# A nanobody against Ehrlichia chaffeensis ribosomal protein uL18

The starting design is a nanobody (VHH) that sits across a mostly helical face of its target, large ribosomal subunit protein uL18 from Ehrlichia chaffeensis.

Target sequence: MVYNCGTRLERRKKRVRLKLKRNSSLLRLSIFKSNRHFYVQLIDDKCGRTFASASTLEREVVALTNRRVNSDSVKIVAKLMSDRLNKLDNCKKFIFDRGLYKYTGIVSEFANELRSYGFEF

Starting design: QLQLVETGGGLVKPGGSLRLSCVVSGFTSNNALEAWVRQAPGKELEWVSSIFVDRGSTYYEDSVKGRFTISTDNAKNTLYLQMSSLKPEDTAVYYCARLDFSSYDGYGPRLHWGQGTQVTVSS

Backbone model:
């Protein structure tokens, strides 16, 4: 049984992710955003494992962001993710998976901030 | 052993100015985010402003933009908050905080807090 029965939107997301996975051996940098939550994770699609993650809902971040998802809070998330990625051996290049989010606003600000710490995607 | 001590709070009239200081002592590095967070009576903690110590990048809550300025003096290990055009709504206990990316305890970077300093804006 398929746990995700698939709306048209969910089927489109799946197709995009399958194409990315098929075309690369690189780990996938995946984001999720809502009005109250910004979350990033580094995923190895071969084994389904998450190697690092960071979010605006971490206790230390909540105190410093007023529970808001904005330019400032995603830059804190980018710094956290940078430090966690640096603990992984030889992990500087990724595939950026923005899902269905446009590359604008806080998505692009997060990506640019993370790139400023020396990561390629 | 890392300690943060706030000073500079007090009573000020609306429209007035005040400068808060936070001296950071113990082992420190520039790999940190330093911040001011306040708590008004009966309210939750509210982030006010942050600075990345190594880059000097500053960030402000919308309600304080243009009135408050965060800065550091790394020679004195001191974080400042210059507050101007103060309003009664700014009345709160102001805490300095430091998220230390060079001091990792297995759960994440450590977050350190001061004890707070009272700011009261009243006619």
């Amino acid at each position: 049984m398929v746990y995700n029965c698939g709306t048209r939107l969910e089927r489109r997301k799946k197709r995009v992710r399958l194409k990315l996975k098929r075309n690369s051996s690189l780990l996938r940098l995946s984001i999720f955003k809502s009005n109250r939550h910004f979350y990033v994770q580094l995923i190895d699609d071969k084994c389904g494992r998450t190697f690092a993650s960071a979010s605006t809902l971490e206790r230390e971040v909540v105190a410093l962001t007023n529970r808001r998802v904005n330019s400032d809070s995603v830059k804190i998330v980018a710094k956290l993710m940078s430090d966690r990625l640096n603990k992984l051996d030889n992990c500087k290049k990724f595939i950026f998976d923005r899902g269905l989010y446009k590359y604008t606003g806080i998505v692009s600000e997060f990506a640019n901030e993370l790139r400023s710490y020396g990561f390629e995607f | 052993q890392l300690q943060l001590v706030e000073t500079g709070g007090g009573l000020v009239k609306p429209g007035g100015s005040l400068r808060l200081s936070c001296v950071v002592s113990g082992f420190t590095s520039n790999n940190a985010l330093e911040a001011w967070v306040r708590q008004a009576p009966g309210k939750e903690l509210e982030w006010v402003s942050s600075i990345f110590v190594d880059r000097g990048s500053t960030y402000y809550e919308d309600s304080v933009k243009g009135r408050f300025t965060i800065s550091t003096d790394n020679a004195k290990n001191t974080l400042y908050l210059q507050m101007s055009s103060l309003k009664p709504e700014d009345t709160a206990v102001y805490y300095c905080a430091r998220l230390d990316f060079s001091s990792y305890d297995g759960y994440g970077p450590r977050l350190h807090w001061g004890q707070g300093t009272q700011v009261t804006v009243s006619s």

Residues are numbered sequentially along each chain, without an antibody numbering scheme. From the binder's CDR3, Leu99 and Leu111 lie against target Glu60 and Leu64, while Phe101 and Pro109 meet target Leu80. In CDR1 and CDR2, Asn31, Leu33, Phe52 and Tyr59 line the target helix from Asp72 to Lys79, and binder Arg55 reaches target Glu113. The framework adds Trp47, Glu61 and Trp113, around target Ala63 to Arg68.

Every structure and outcome here comes from computation, and none from an assay. Each design edits the reference, meaning the best design so far, and is compared with it.

## CDR3 and CDR2 along the target helices

The first edit is Gly108→Ser in CDR3, where the glycine only grazes target Arg84. Set against the reference, the variant is predicted to bind far better. Ser108 makes only glancing contact with target Glu60 and Arg84, but the backbone of neighbouring binder Tyr107 gains a hydrogen bond to Arg84. Serine is less flexible than glycine, so it may steady the loop in a shape that offers this bond. The edit is carried forward.

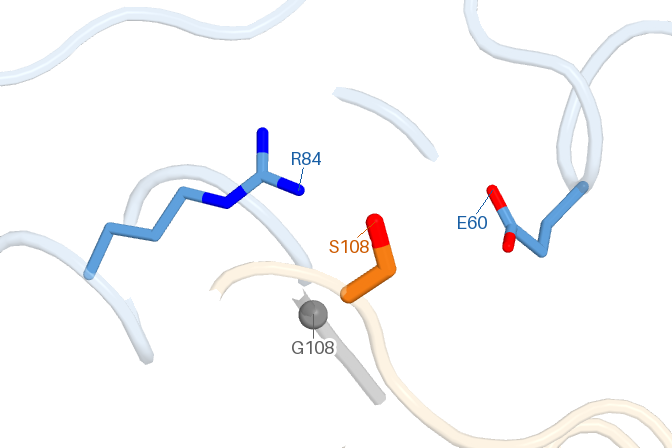
Gly108→Ser, with the old residue in gray, the new side chain in orange and target Glu60 and Arg84 in blue. These views use one predicted model apiece and draw its polar contacts as dashes; only those that persist from model to model count as bonds in the text.

Phe52→Met replaces a CDR2 ring that rests on target Ile76 and Lys79. Put simply, the binder is expected to stick about as tightly as before. Met52 keeps only the Lys79 contact, while binder Asn31 gains a hydrogen bond to target Asp83 and binder Asp54 a salt bridge to Lys79. These polar gains may offset the lost packing. The reference keeps Phe52.

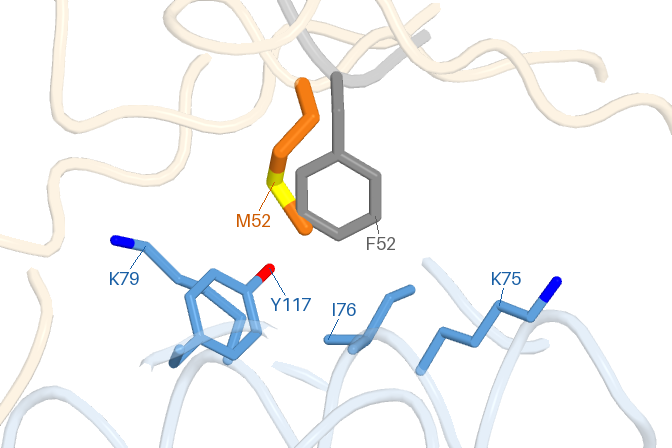
Phe52→Met beside target Lys75, Ile76, Lys79 and Tyr117.

In CDR3, Phe101→Asp changes a residue lying against target Lys79 and Leu80. The edit leaves a far weaker predicted binder and is dropped. The variant cannot be placed reliably on the target, so its contacts are unknown. Although aspartate could in principle pair with lysine, this spot probably needs a nonpolar surface to cover the leucine and the lysine's hydrocarbon stem.

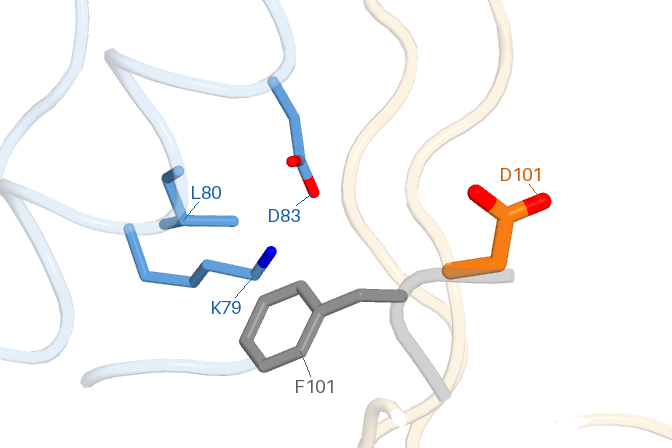
Phe101→Asp overlaid on the reference pose, with target Lys79, Leu80 and Asp83.

Arg55→Asn shortens a CDR2 residue that forms a salt bridge with target Glu113, hydrogen bonds to Ser116 and leans on Tyr117. After the edit, computed affinity is about the same. Asn55 has no lasting contact with the target, but binder Asn31 gains a hydrogen bond to target Asp83, and binder Phe52 meets target Lys75. Those additions may compensate. Arg55 stays in the reference.

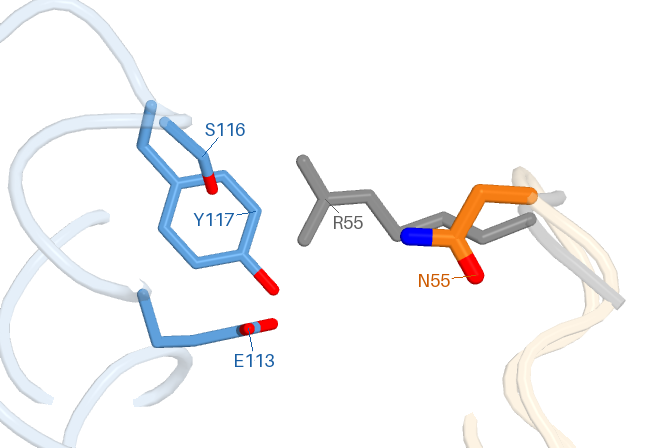
Arg55→Asn with target Glu113, Ser116 and Tyr117.

Tyr59→Phe removes the hydroxyl from a CDR2 ring lying on target Asp72 and Lys75. Modelled binding stays about level, and the reference is unchanged. Phe59 covers the same residues, which suggests that the hydroxyl adds little to what the ring provides.

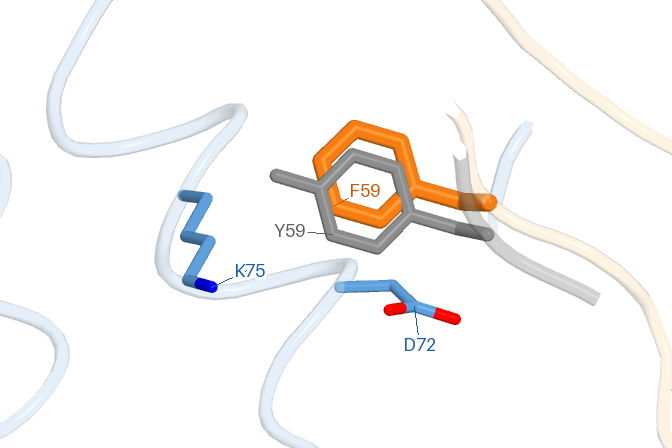
Tyr59→Phe beside target Asp72 and Lys75.

Arg55→Thr puts a small, branched side chain in place of the arginine that reaches target Glu113, Ser116 and Tyr117. Compared with the reference, predicted binding is essentially indistinguishable, and the edit is not kept. Thr55 finds no steady partner. Binder Phe52 trades target Lys79 for Lys75, and binder Tyr59 gains a hydrogen bond to Lys75, so nearby adjustments may again cover the loss.

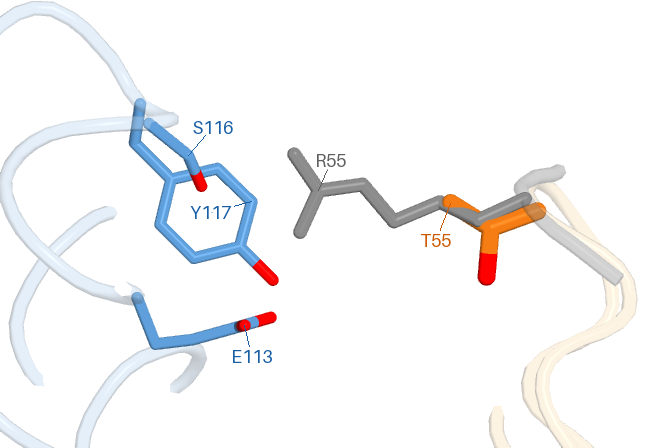
Arg55→Thr with target Glu113, Ser116 and Tyr117.

Tyr107→Phe alters the CDR3 residue whose backbone hydrogen bonds to target Arg84. In plain terms, this binder is predicted to stick less tightly. Phe107 merely brushes Arg84 and the backbone bond is gone, although binder Phe101 gains contact with target Asp83. The hydroxyl cannot make that backbone bond itself, so its removal probably acts through the position of the loop. Tyr107 is retained.

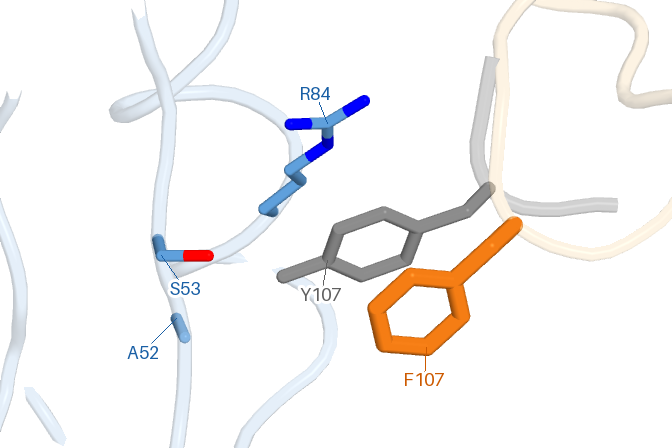
Tyr107→Phe near target Ala52, Ser53 and Arg84.

Leu99→Arg changes a CDR3 side chain nestled against target Glu60 and Leu64. The result is a much weaker binder in the prediction, and Leu99 stays. No dependable bound arrangement emerges. Despite the nearby glutamate, a long, charged side chain may be hard to accommodate where leucine supplies compact, nonpolar packing.

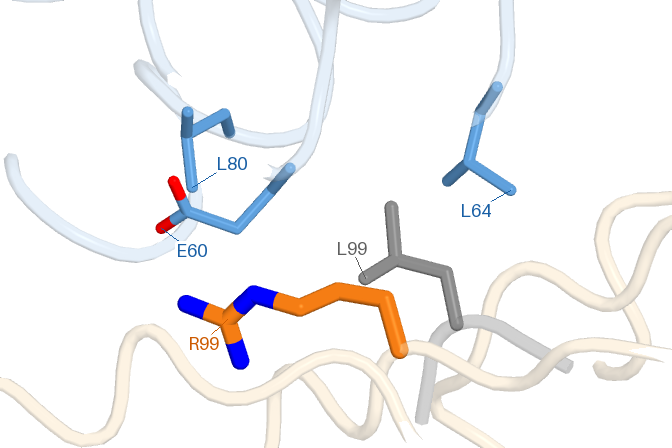
Leu99→Arg among target Glu60, Leu64 and Leu80.

## CDR1 opposite target Lys79

Asn31→Asp puts a negative charge on the CDR1 residue that hydrogen bonds to target Lys79. After this edit, predicted affinity is higher. The hydrogen bond becomes a salt bridge, and binder Phe52 gains contact with target Lys75. Aspartate is nearly the same shape as asparagine, so it likely adds charge attraction with little disturbance. This design, carrying Asp31 and Ser108, becomes the reference.

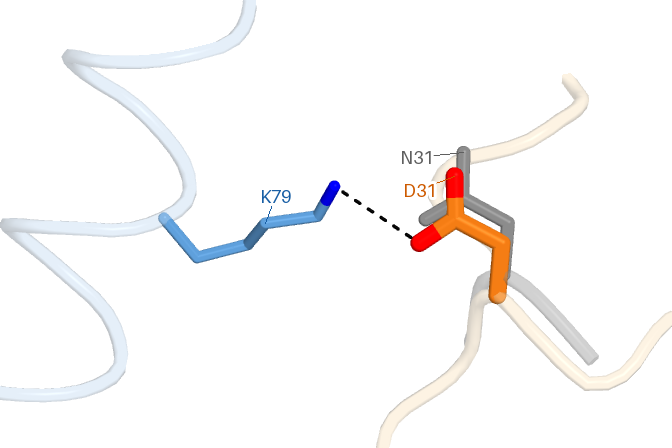
Asn31→Asp opposite target Lys79.

Asp31→Lys reverses the charge on the binder's side of that salt bridge to target Lys79. Computed binding drops sharply, and Asp31 stays. Lys31 places a positive charge close to Lys79, and binder Trp47 loses its packing against target Asn66. Across the residues tried here, acidic beats neutral and basic falls far below acidic, as expected if the charge of Lys79 governs the position.

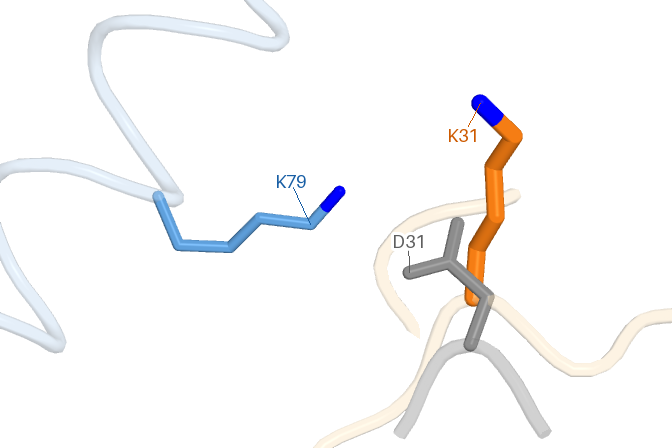
Asp31→Lys opposite target Lys79.

## The surface around target Leu64 and Leu80, and the CDR2 flank

Pro109→Met replaces the CDR3 proline resting on target Leu80. Set against the reference, its modelled binding is far inferior, and the edit is discarded. Met109 still touches Leu80, but binder Tyr104 loses the hydrogen bond and packing it makes with target Asp83 in the reference. Binder Asp31 now lies near the like charge of Asp83, and binder Phe52 leaves target Lys75. New hydrogen bonds, from binder Arg55 to target Tyr117 and from the binder's Gly106 backbone to target Arg84, do not make up the difference. Proline's rigid ring probably organizes the loop.

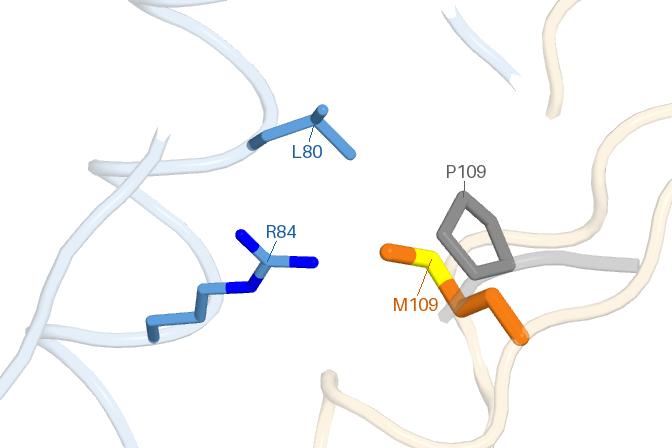
Pro109→Met beside target Leu80 and Arg84.

Leu99→Ser puts a small polar residue where the leucine meets target Glu60 and Leu64. Put simply, the binder is expected to hold on far less tightly, so Leu99 remains. The predicted placement is too uncertain to give contacts. With both arginine and serine faring badly, the likely requirement is a hydrophobic side chain that fills this space.

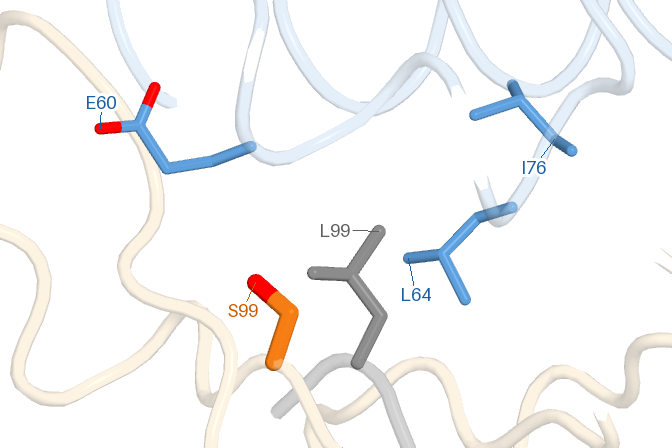
Leu99→Ser among target Glu60, Leu64 and Ile76.

Arg55→Asn is now made on the reference containing Asp31, where the arginine still engages target Glu113, Ser116 and Tyr117. It leaves a weaker predicted binder and is not kept. Asn55 again has no stable contact, and binder Asp31 sits close to negatively charged target Asp83. Earlier, the same edit let neutral Asn31 hydrogen bond to Asp83. A similar shift may now bring repulsion, which would explain why one edit has different outcomes in different backgrounds.

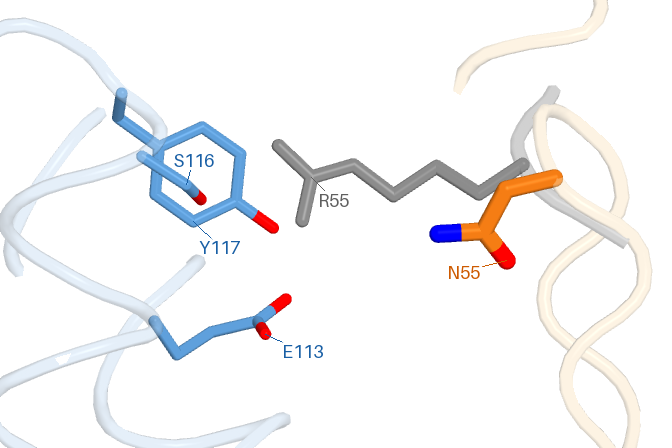
Arg55→Asn with target Glu113, Ser116 and Tyr117 drawn.

Phe101→Tyr adds a hydroxyl to the ring covering target Lys79 and Leu80. After the edit, computed affinity is far lower, and Phe101 stays. There is no trustworthy pose to show why. The hydroxyl may be crowded or buried without a partner, and together with the aspartate result this suggests a site that tolerates polar groups poorly.

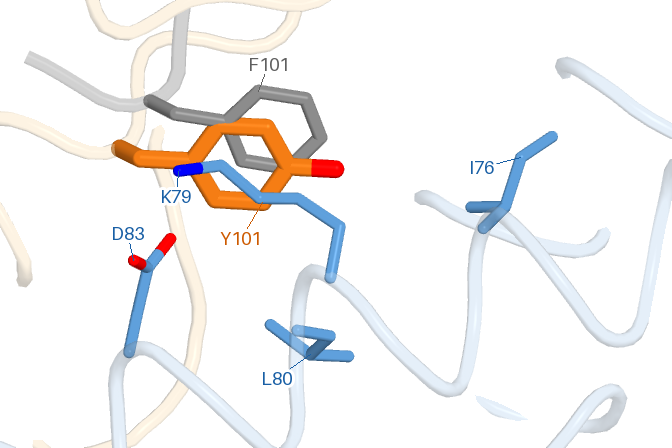
Phe101→Tyr among target Ile76, Lys79, Leu80 and Asp83.

Tyr59→Phe is repeated on the current reference, where the tyrosine lies on target Asp72 and Lys75 and also hydrogen bonds to Lys75. Predicted binding holds roughly level. Phe59 gives up the hydrogen bond but keeps the packing, so the bond seems to be worth little, perhaps because water can replace it. The reference keeps Tyr59.

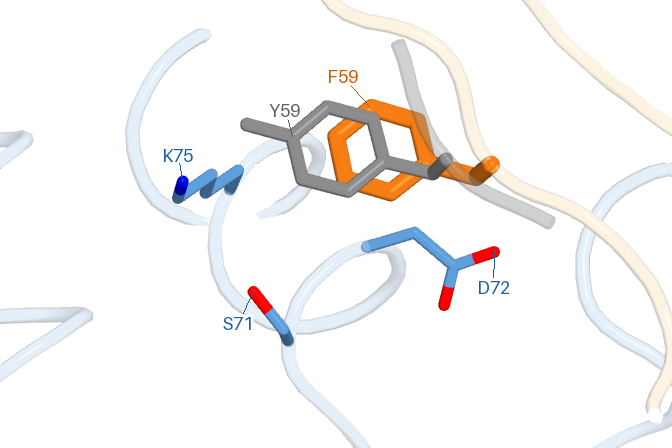
Tyr59→Phe beside target Ser71, Asp72 and Lys75.

## CDR3 beside target Leu80 and Arg84

Pro109→Leu swaps the proline on target Leu80 for a branched hydrophobic residue. Against the reference, the variant's predicted binding is much poorer, and it is set aside. Leu109 touches both target Glu60 and Leu80, and binder Arg55 gains a hydrogen bond to target Tyr117. However, binder Tyr104 loses its hydrogen bond to target Asp83, and binder Asp31 approaches that same acid. Binder Trp47 and Phe52 also lose packing against target Asn66 and Lys75, respectively. As with methionine, the cost probably lies in an altered loop shape.

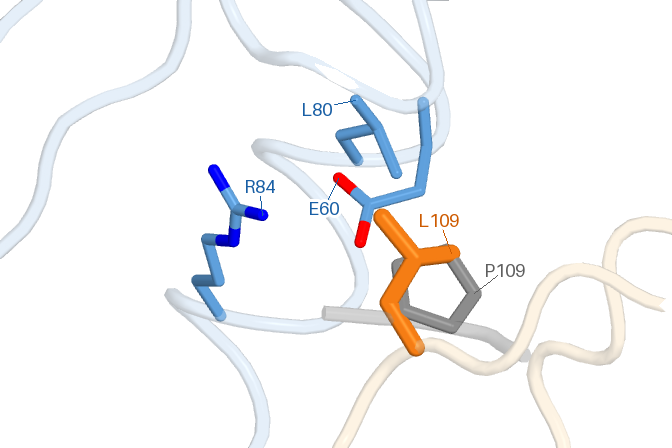
Pro109→Leu with target Glu60, Leu80 and Arg84.

Pro109→Tyr brings an aromatic ring to the same contact with target Leu80. In short, the binder is modelled as sticking far less tightly, and Pro109 stays. Tyr109 meets Leu80 and both touches and hydrogen bonds to target Asp83. Binder Leu33, Asp62 and Tyr104 also gain contacts with target Leu64, Arg68 and Lys87, respectively. Yet binder Trp47 parts from target Asp72, binder Leu111 from target Glu60, and Tyr104 loses its hydrogen bond to Asp83. Every replacement tried for the proline breaks that bond, which supports a role in shaping CDR3.

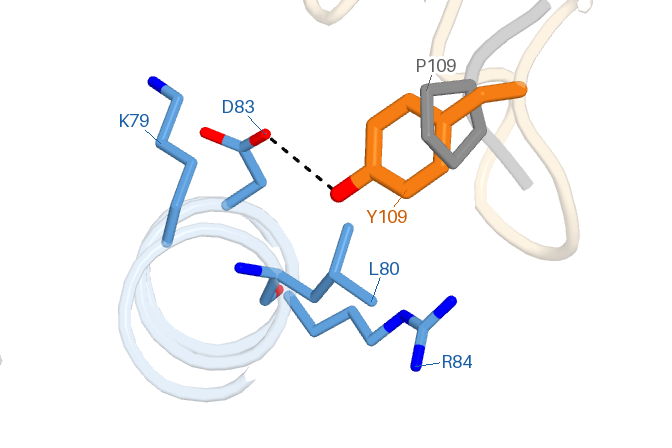
Pro109→Tyr with target Lys79, Leu80, Asp83 and Arg84.

Tyr107→Asn changes a residue that, in this reference, hydrogen bonds to the backbone of target Ser53, rests on target Arg84 and bonds to Arg84 through its own backbone. The edit leaves an about equally good predicted binder, and the reference stands. Asn107 loses the Ser53 bond but keeps both interactions with Arg84. Phenylalanine lost the backbone bond and fared worse, so the hold on Arg84 seems to matter more than the ring, though the two edits were made on different references.

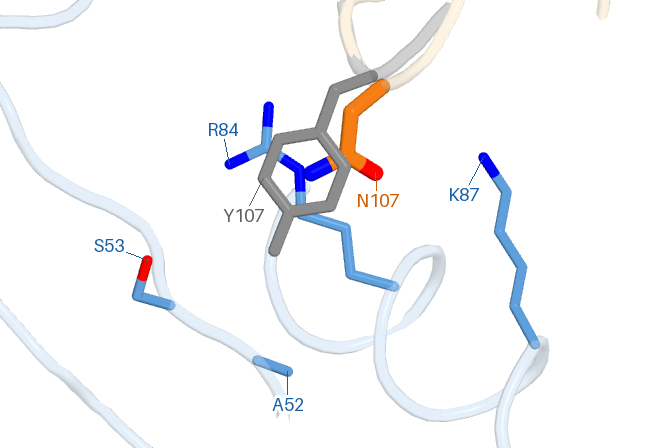
Tyr107→Asn near target Ala52, Ser53, Arg84 and Lys87.

## The whole interface

The best design overall carries Gly108→Ser and Asn31→Asp. It is predicted to bind far better than the start, and its interface is modelled with confidence.

Final design: QLQLVETGGGLVKPGGSLRLSCVVSGFTSNDALEAWVRQAPGKELEWVSSIFVDRGSTYYEDSVKGRFTISTDNAKNTLYLQMSSLKPEDTAVYYCARLDFSSYDGYSPRLHWGQGTQVTVSS

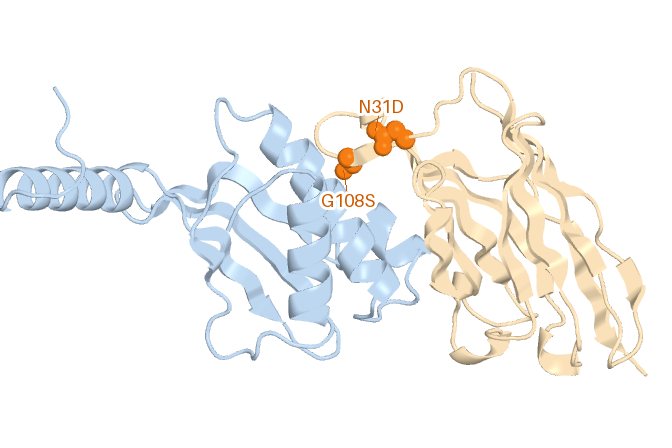
The final complex, with the target in pale blue, the binder in pale orange and the side chains of binder Asp31 and Ser108 as orange spheres.

The predictions favor a nonpolar core, with binder Leu99 against target Glu60 and Leu64 and binder Phe101 against target Lys79 and Leu80. They also favor Ser108 and Pro109, which probably shape CDR3 so that the backbone at 107 reaches target Arg84 and binder Tyr104 reaches target Asp83. Opposite target Lys79, they prefer aspartate at binder position 31, and with it in place Arg55 is worth keeping for its reach to target Glu113. There is more latitude elsewhere in the binder, where methionine at 52, phenylalanine at 59 and asparagine at 107 are each tolerated. Binder Leu33, Trp47, Leu111 and Trp113 complete the interface, but their preferences are untested.

The predictions argue against polar or charged side chains at binder positions 99 and 101, a positive charge at 31, and edits at 107 that loosen the hold on target Arg84. They also disfavor larger residues in place of Pro109, even those that make extra contacts of their own.